# Antibody substitutions against a RelE/StbE family toxin

The target is a RelE/StbE family addiction module toxin from Parabacteroides.

Target sequence: MEIIWTDFAKESVLNLLLFIRKCWGDTIAATAWGNIQKDIALLESFPEIGQVYLANKPLDIVIRELVVNKKNKIYYYIRNDKVYIVMAWDTRTNPKTLKRLLLHFFQINNY

Starting Fv, with heavy (H:) and light (L:) chains each numbered sequentially: VH: EVQLVESGGGLVQPGGSLRLSCAASGFTISDYSMHWVRQAPGKGLEWVASINFQLGFTSYADSVKGRFTISADTSKNTAYLQMNSLRAEDTAVYYCARAPGPFDKKSGKMLPAYFDYWGQGTLVTVSS VL: DIQMTQSPSSLSASVGDRVTITCRASQSISSYLAWYQQKPGKAPKLLIYSASTLQSGVPSRFSGSRSGTDFTLTISSLQPEDFATYYCQQSIQFPWTFGQGTKVEIK

In silico complex, binder last:
């Protein structure tokens, strides 16, 4: 199954890696990036491996989460036999902000 | 007409220092990642260091970590490798290479890093 | 670190032969594998990226395939200019690593 990176996902991964680099240096940021790539690659063969985070039946949305780097999560959905990466997230940040950003993404992209 | 031209190689004694340059033309280095790969005489290829402008970090092989520093001057479209505390095992031809950024502008797909263009190489010999 | 093991380390073949070179990764690398050709005294040249995608300007006799962690470079009909050393390289995780190389010699 094809993996599609949304613009929001690209920006959020870059912001996450910048945060990791500032806190723990380049080596840890480079390792985190490698782990993100490895774990997202699993979605090619196992697109439903992430647990359901949020389902919205009226909008036909099922958002799944994949744990990476122990403290990070990748949020994605499956549509038309493709996996769409929506956002990378650090679990130590505000969960109300997470839900708001995810719902905003789907409103903008006419989901 | 993408070109990468290395310079700065030569003979240096153990413990010495040397700075390699990689002048790029035909593309803007900040749109890519830049890398150093070396090859000891009669041996295979060894990745040495990378600088990724999109991801914002550098990375090094364990064999050079703490001794070598990759950097760039984007106004000169040039990447550098500062090599300090040189050892005999650092003797090699040093190639600079570019790789695409991780995200394809058109399709939105993530691209694996691969070295699509290489320079001619510059020889570094570390000998007493 | 991810080790890349090439096989064979060298081979002799005749012009027109089908040549197969394999590369095994010590762990999953998805399709983050490239193949390079290097002639004596020259820089490496990219042949194949993403395991199976032919680089622009590379002859169609070159092809790549993946089966799990096993990767294959195939030259369907060896030509005199294909006499070189071939390297695989993974790019999923630092340190990026190359196979030890496969030297292709004319019989």
């Amino acid at each position: 199954m094809e993996i599609i990176w949304t613009d929001f996902a690209k920006e959020s991964v870059l912001n996450l890696l910048l945060f990791i680099r500032k806190c723990w240096g380049d080596t840890i940021a480079a390792t985190a990036w490698g782990n993100i790539q490895k774990d997202i690659a699993l979605l090619e063969s196992f697109p439903e491996i992430g647990q359901v985070y949020l389902a919205n039946k009226p909008l036909d949305i099922v958002i799944r989460e994949l744990v990476v780097n122990k403290k990070n999560k990748i949020y994605y959905y499956i549509r038309n036999d493709k996996v769409y990466i929506v956002m990378a997230w650090d679990t130590r940040t505000n969960p109300k902000t997470l839900k708001r950003l995810l719902l905003h993404f789907f409103q903008i992209n006419n989901y | 007409e993408v070109q990468l031209v290395e310079s700065g190689g030569g003979l240096v004694q153990p413990g010495g220092s040397l700075r390699l340059s990689c002048a790029a033309s035909g593309f803007t280095i900040s749109d890519y990642s830049m890398h150093w790969v070396r090859q000891a005489p009669g041996k295979g290829l060894e990745w040495v260091a990378s600088i990724n402008f999109q991801l914002g970090f550098t990375s090094y092989a364990d064999s050079v970590k703490g001794r070598f520093t990759i950097s760039a001057d984007t106004s000169k479209n040039t990447a550098y490798l500062q090599m300090n505390s040189l050892r005999a095992e650092d003797t090699a031809v040093y190639y600079c290479a570019r790789a695409p950024g991780p995200f394809d502008k058109k399709s939105g797909k993530m691209l694996p890093a691969y070295f699509d263009y290489w320079g001619q190489g510059t020889l570094v010999t570390v000998s007493s | 670190d991810i080790q890349m093991t090439q096989s064979p380390s060298s081979l002799s073949a005749s012009v027109g032969d089908r040549v197969t070179i394999t590369c095994r990764a010590s762990q999953s690398i998805s399709s983050y594998l490239a193949w390079y050709q290097q002639k004596p005294g020259k820089a490496p040249k990219l042949l194949i990226y993403s395991a199976s995608t032919l680089q622009s300007g590379v002859p169609s006799r070159f092809s790549g395939s993946r089966s799990g962690t096993d990767f294959t470079l195939t030259i369907s009909s060896l030509q005199p200019e294909d006499f070189a050393t071939y390297y695989c390289q993974q790019s999923i995780q630092f340190p990026w690593t190359f196979g030890q190389g496969t030297k292709v010699e004319i019989k």

All structures and effects on binding come from computation and have not been tested by experiment.

## CDR-H3 and the target's N-terminal strand

Trial 1 puts isoleucine in place of H:Gln54 in CDR-H2 and glutamate in place of H:Gly108 in CDR-H3, and ranks far worse than the start. Originally, H:Gln54 grazes target Leu14, and H:Gly108 forms a backbone-to-backbone hydrogen bond with Trp5 in the target's strand. The variant cannot be placed reliably, so the cause is unclear.

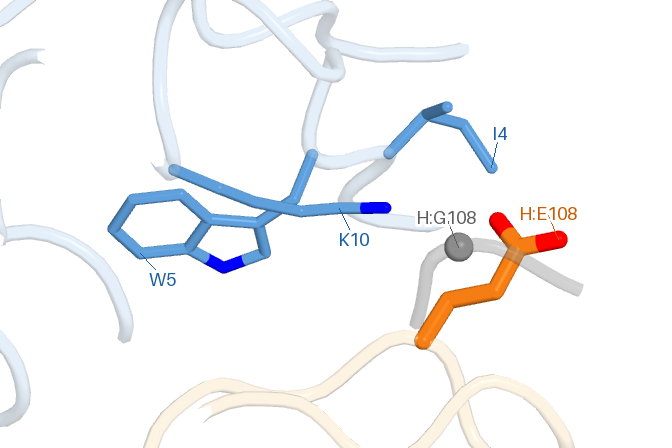
Glutamate in place of H:Gly108 near target Ile4, Trp5 and Lys10, with the old side chain gray, the new one orange and target residues blue. The close-ups each come from a single predicted structure, whose polar contacts are dashed; the description keeps to bonds found in a majority of the models.

Trial 2 introduces threonine in place of H:Lys109, phenylalanine in place of H:Met110 and, in CDR-L3, leucine in place of L:Ile92 and serine in place of L:Gln93. The set is predicted to be severely damaging. H:Lys109 loses its salt bridge to target Glu2, and position H:110 leaves Trp5 and Gln37 for the surface around Leu17 and Ala30. The light-chain pair moves from target Gln37 and Lys38 toward Arg21 and Lys22. The antibody adopts a different pose, whose new contacts apparently do not compensate.

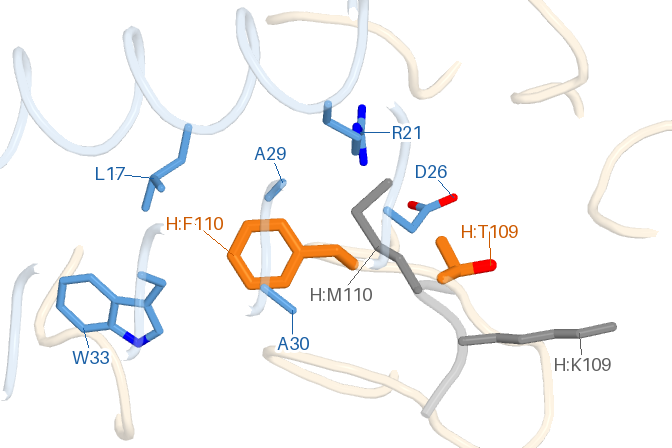
Phenylalanine in place of H:Met110 and threonine in place of H:Lys109 near target Leu17, Arg21, Asp26 and Trp33, with the old binder laid onto the new pose.

Trial 3 has tyrosine in place of both H:Pro102 and H:Gly108, threonine in place of L:Tyr32 in CDR-L1 and alanine in place of L:Phe94. It ranks far worse. In the starting design, H:Pro102 rests against target Trp33, L:Tyr32 against Gln37 and L:Phe94 against Ala30. Shrinking the light-chain aromatics may remove useful packing, but no dependable pose emerges to confirm this.

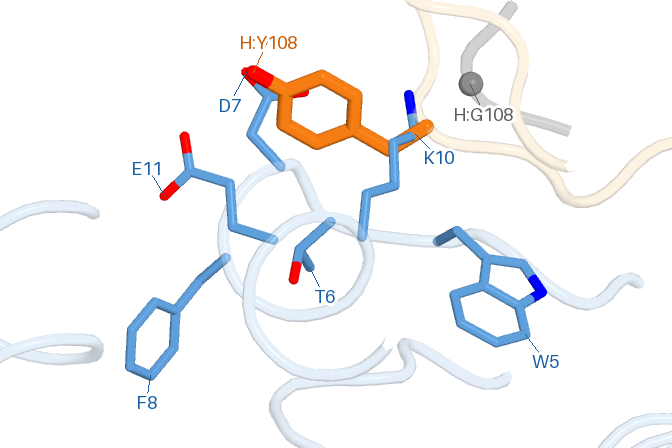
Tyrosine in place of H:Gly108 near target Trp5, Asp7 and Lys10, with the variant laid onto the earlier pose.

Trial 4, with tyrosine in place of H:Gly108 and glutamate in place of L:Tyr32, is expected to reduce affinity sharply. The pose is again uncertain. A carboxylate may be a poor replacement for the ring lying against target Gln37, although the two substitutions cannot be separated.

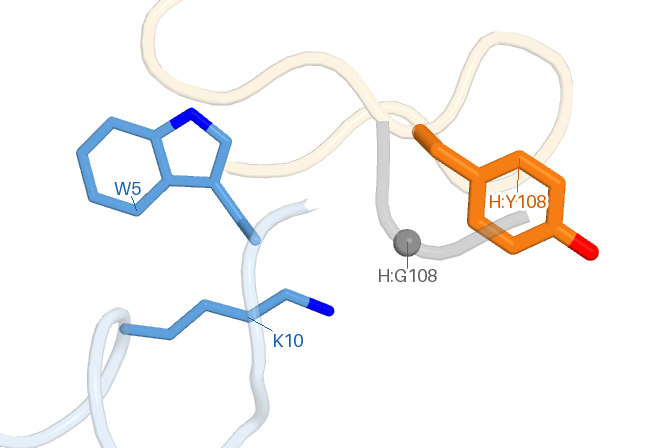
Tyrosine in place of H:Gly108 near target Trp5 and Lys10, with the variant laid onto the earlier pose.

## The loops facing the target's helices

Trial 5 combines serine in place of H:Thr58, aspartate in place of H:Gly108 and glutamate in place of L:Gln93. It ranks better and becomes the best design so far. L:Glu93 turns a hydrogen bond with target Lys38 into a salt bridge, while L:Gln27 loses its own bond to that lysine. H:Asp108 keeps the backbone bond to Trp5 and adds packing against Ile4. H:Ser58 retains the backbone bond to Asp26 but not threonine's side-chain bond. Elsewhere, H:Gln54 and H:Phe103 settle against Leu14, and H:Asp104 gains a backbone bond with Lys10. Charge pairing and closer packing plausibly share the credit.

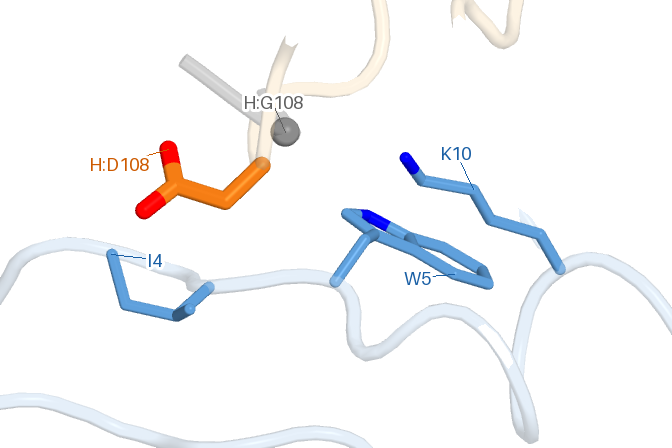
Aspartate in place of H:Gly108 near target Ile4, Trp5 and Lys10.

Trial 6 tests tyrosine in place of H:Gly56, glutamate in place of H:Phe103 and arginine in place of L:Ser30, and ranks far worse. The pose shifts. H:Tyr56 loses glycine's backbone bond to target Arg21 and lies against Ala29 and Ala30, which H:Phe57 vacates. H:Glu103 keeps Leu14 but gives up Trp5, Lys10 and Trp33, suggesting that a charge suits this largely hydrophobic patch poorly. L:Arg30 trades a hydrogen bond with Glu44 for a salt bridge with Glu2.

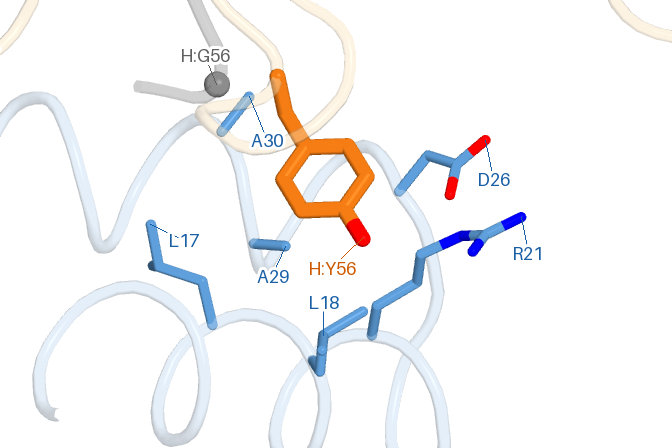
Tyrosine in place of H:Gly56 near target Arg21, Ala29 and Ala30, with the old binder laid onto the new pose.

Trial 7 places tyrosine in place of both H:Phe57 and H:Lys105, tryptophan in place of H:Ser107 and glutamine in place of L:Tyr32. A large loss of affinity is expected. Beforehand, H:Phe57 covers target Asp26, Ala29, Ala30 and Trp33, H:Ser107 makes a backbone bond with Lys10, and H:Lys105 only brushes Asp7 and Lys10. No reliable complex is obtained, as with the earlier variants lacking L:Tyr32.

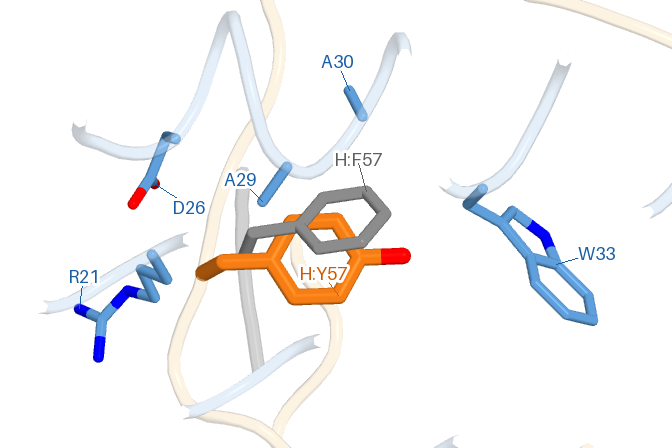
Tyrosine in place of H:Phe57 near target Asp26, Ala29, Ala30 and Trp33, with the variant laid onto the earlier pose.

Trial 8 uses leucine in place of H:Gly56, L:Gln27 and L:Ile92, with serine in place of H:Asp108. It ranks far worse. H:Leu56 keeps the backbone bond to target Arg21 and reaches Leu18, L:Leu92 preserves the contacts with Gln37 and Lys38, and L:Leu27 drops a marginal contact with Lys38. H:Ser108 still bonds to Trp5 but releases Ile4, and H:Gln54 leaves Leu14. These modest losses do not fully explain so large a decline.

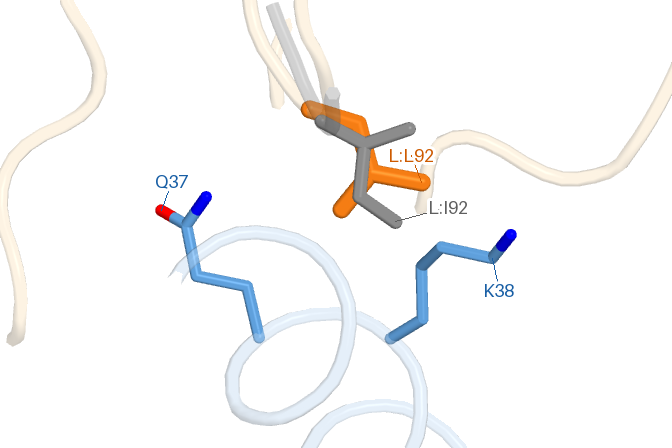
Leucine in place of L:Ile92 near target Gln37 and Lys38.

In trial 9, leucine in place of H:Phe103, glycine in place of L:Ser30 and phenylalanine in place of L:Ile92 are predicted to be tolerated, with no clear gain, and are not retained. H:Leu103 touches target Lys10, Glu11 and Leu14 but neither tryptophan, and L:Gly30 cannot keep the hydrogen bond to Glu44. L:Phe92 extends to Ala41 while losing the backbone bond to Gln37. H:Leu55 moves from Trp33 to Leu17 and takes over the Arg21 bond from H:Gly56. The new contacts seem to offset the lost ones.

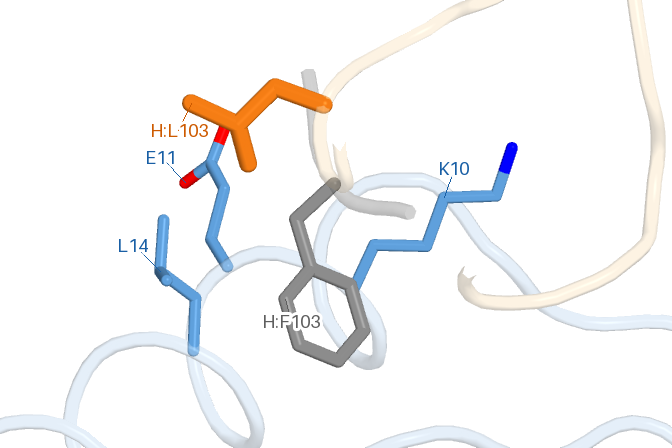
Leucine in place of H:Phe103 near target Lys10, Glu11 and Leu14, with the old binder laid onto the new pose.

Trial 10 pairs phenylalanine in place of H:Gln54 with glutamate in place of H:Lys105, and is predicted to be strongly damaging. The new ring leaves target Leu14 and only skims Leu18, while H:Glu105 makes no lasting contact. CDR-H2 gains contacts with Leu17 and Arg21, but H:Phe103 loses Trp33 and H:Lys109 loses Glu2. The cost therefore may come from disturbing neighboring contacts.

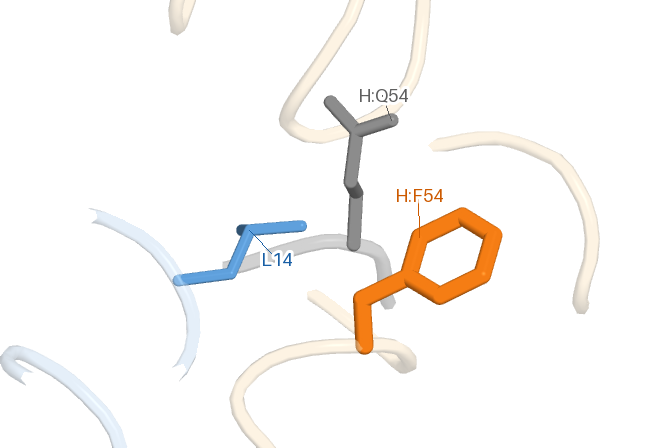
Phenylalanine in place of H:Gln54 near target Leu14.

## The contact surface and its surroundings

Trial 11 introduces serine in place of H:Asn52 in CDR-H2 and phenylalanine in place of L:Trp96 in CDR-L3. The pair is expected to enhance affinity and is carried forward. Neither position consistently touches the target, before or after. The smaller side chains might help the loops settle, but the contacts offer no explanation.

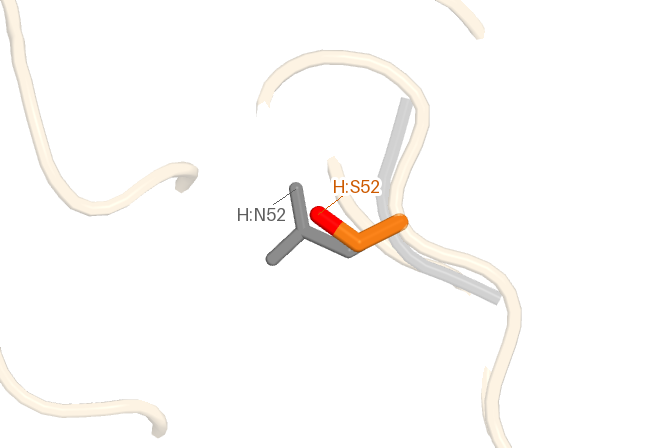
Serine in place of H:Asn52, with no target residue close enough to be drawn.

Trial 12, with glutamate in place of H:Ser107 and valine in place of H:Met110, ranks about level with the best design so far, which stands. H:Glu107 preserves the backbone bond with target Lys10. The shorter, still hydrophobic valine keeps Trp5 and Trp33 but loses Gln37. A new salt bridge between L:Arg66 and Glu44 may be balanced by H:Asp108 approaching the like-charged Glu2.

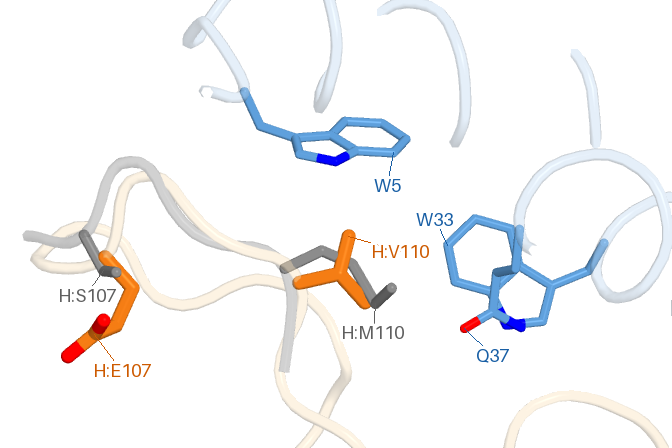
Valine in place of H:Met110 and glutamate in place of H:Ser107 near target Trp5, Trp33 and Gln37.

Trial 13 has tyrosine in place of H:Gly56, phenylalanine in place of H:Pro102 and leucine in place of H:Phe103. It ranks far worse. H:Tyr56 keeps the Arg21 backbone bond, and H:Phe102 spreads from target Trp33 onto Leu14 and Leu17. However, H:Leu55, H:Phe57 and H:Leu103 all lose Trp33, H:Leu103 also leaves Trp5 and Val13, and H:Lys109 no longer lies against Glu2. Since H:Leu103 appears in the neutral trial 9, the added rings are the likelier problem, perhaps by displacing their neighbors.

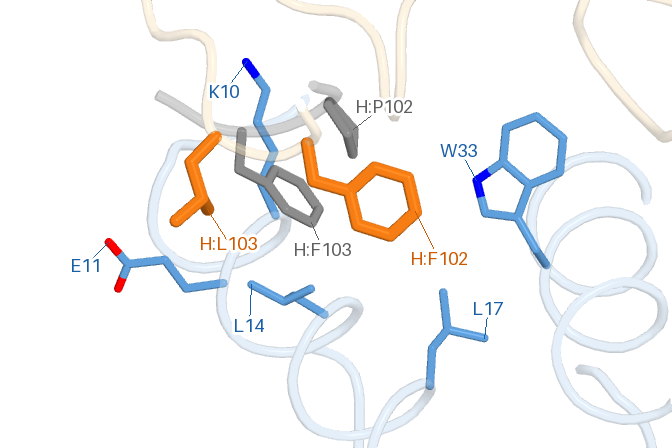
Leucine in place of H:Phe103 and phenylalanine in place of H:Pro102 near target Lys10, Leu14, Leu17 and Trp33, with the old binder laid onto the new pose.

Trial 14 combines glutamate in place of H:Gly56, tyrosine in place of H:Lys109 and threonine in place of H:Met110, and is expected to reduce affinity greatly. H:Glu56 adds a salt bridge to target Arg21, and L:Arg66 gains one to Glu44. H:Tyr109, however, forfeits the Glu2 salt bridge, and H:Thr110 holds only Trp5, losing Trp33 and Gln37. Threonine resembles valine in size, so its polarity may be what suits the tryptophans less well.

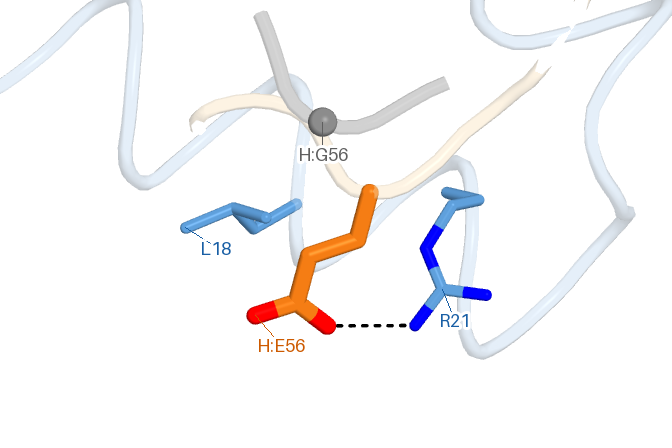
Glutamate in place of H:Gly56 near target Leu18 and Arg21.

Trial 15, with tyrosine in place of H:Phe103 and arginine in place of H:Lys105, ranks worse. H:Tyr103 retains only target Lys10, leaving Trp5, Val13, Leu14 and Trp33, possibly because its hydroxyl is costly to bury there. H:Arg105 stays clear of the target. H:Asp104 and H:Ser107 lose their backbone bonds with Lys10, and H:Asp108 pairs with that lysine but comes near the like-charged Asp7.

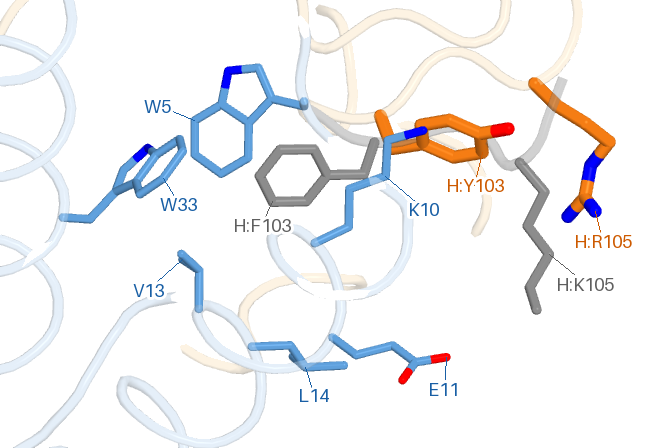
Tyrosine in place of H:Phe103 and arginine in place of H:Lys105 near target Trp5, Lys10, Val13, Leu14 and Trp33.

Trial 16 puts glutamate in place of H:Gly101, glutamine in place of both H:Leu111 and H:Pro112, and asparagine in place of L:Ser31. The set is predicted to be advantageous and is retained. None of these CDR-H3 and CDR-L1 positions has a persistent target contact in either design. An effect on loop shape or solvation is possible, but the contacts do not account for the gain.

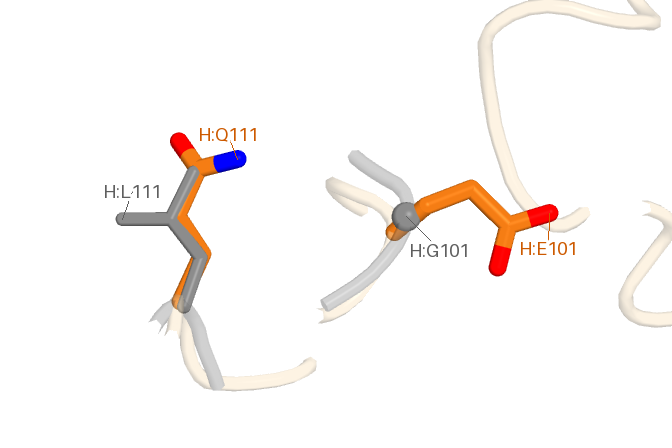
Glutamate in place of H:Gly101 and glutamine in place of H:Leu111, with no target residue close enough to be drawn.

Trial 17 tests tyrosine in place of both H:Phe57 and H:Asp108, with aspartate in place of L:Glu93. It ranks worse. All the substituted positions keep their partners, including the salt bridge to target Lys38, so the contacts leave the decline unexplained. They do show that H:Tyr108 can fit beside Ile4 and Trp5, which casts more suspicion on the loss of L:Tyr32 in trials 3 and 4.

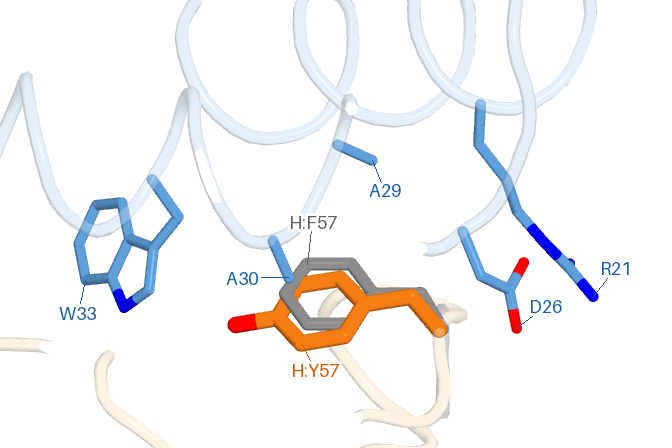
Tyrosine in place of H:Phe57 near target Arg21, Asp26, Ala29, Ala30 and Trp33.

## The overall interface

The best design is that of trial 16, which also carries the substitutions of trials 5 and 11. It ranks far better than the start, and its interface is predicted with confidence.

Final sequence: VH: EVQLVESGGGLVQPGGSLRLSCAASGFTISDYSMHWVRQAPGKGLEWVASISFQLGFSSYADSVKGRFTISADTSKNTAYLQMNSLRAEDTAVYYCARAPEPFDKKSDKMQQAYFDYWGQGTLVTVSS VL: DIQMTQSPSSLSASVGDRVTITCRASQSISNYLAWYQQKPGKAPKLLIYSASTLQSGVPSRFSGSRSGTDFTLTISSLQPEDFATYYCQQSIEFPFTFGQGTKVEIK

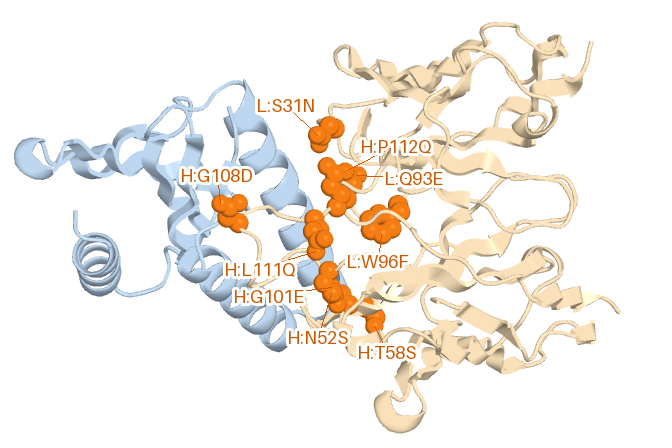
The final complex, with the target pale blue, the binder pale orange and side chains that differ from the start as orange spheres.

The predictions favor hydrophobic cover for target Trp33 and Trp5. H:Leu55, H:Phe57, H:Pro102, H:Phe103 and H:Met110 gather around Trp33, the last two also meeting Trp5, and H:Phe57 and L:Phe94 cover Ala30. Leucine at H:103 and valine at H:110 appear tolerable in the combinations tried, whereas variants with more polar side chains at either position rank worse.

Around this core, the models favor complementary charges, with H:Lys109 facing target Glu2 and L:Glu93 facing Lys38. Hydrogen bonds involving the backbone link H:Asp108 to Trp5, H:Asp104 and H:Ser107 to Lys10, H:Gly56 to Arg21, H:Ser58 to Asp26 and L:Ile92 to Gln37.

The predictions argue against enlarging H:Gly56 or H:Pro102, making H:Gln54 hydrophobic, or replacing H:Lys109 or L:Tyr32, although none of these changes is tested alone. They favor preserving the core while varying nearby loop positions that do not touch the target, and they give no reason to add contacts that displace existing ones.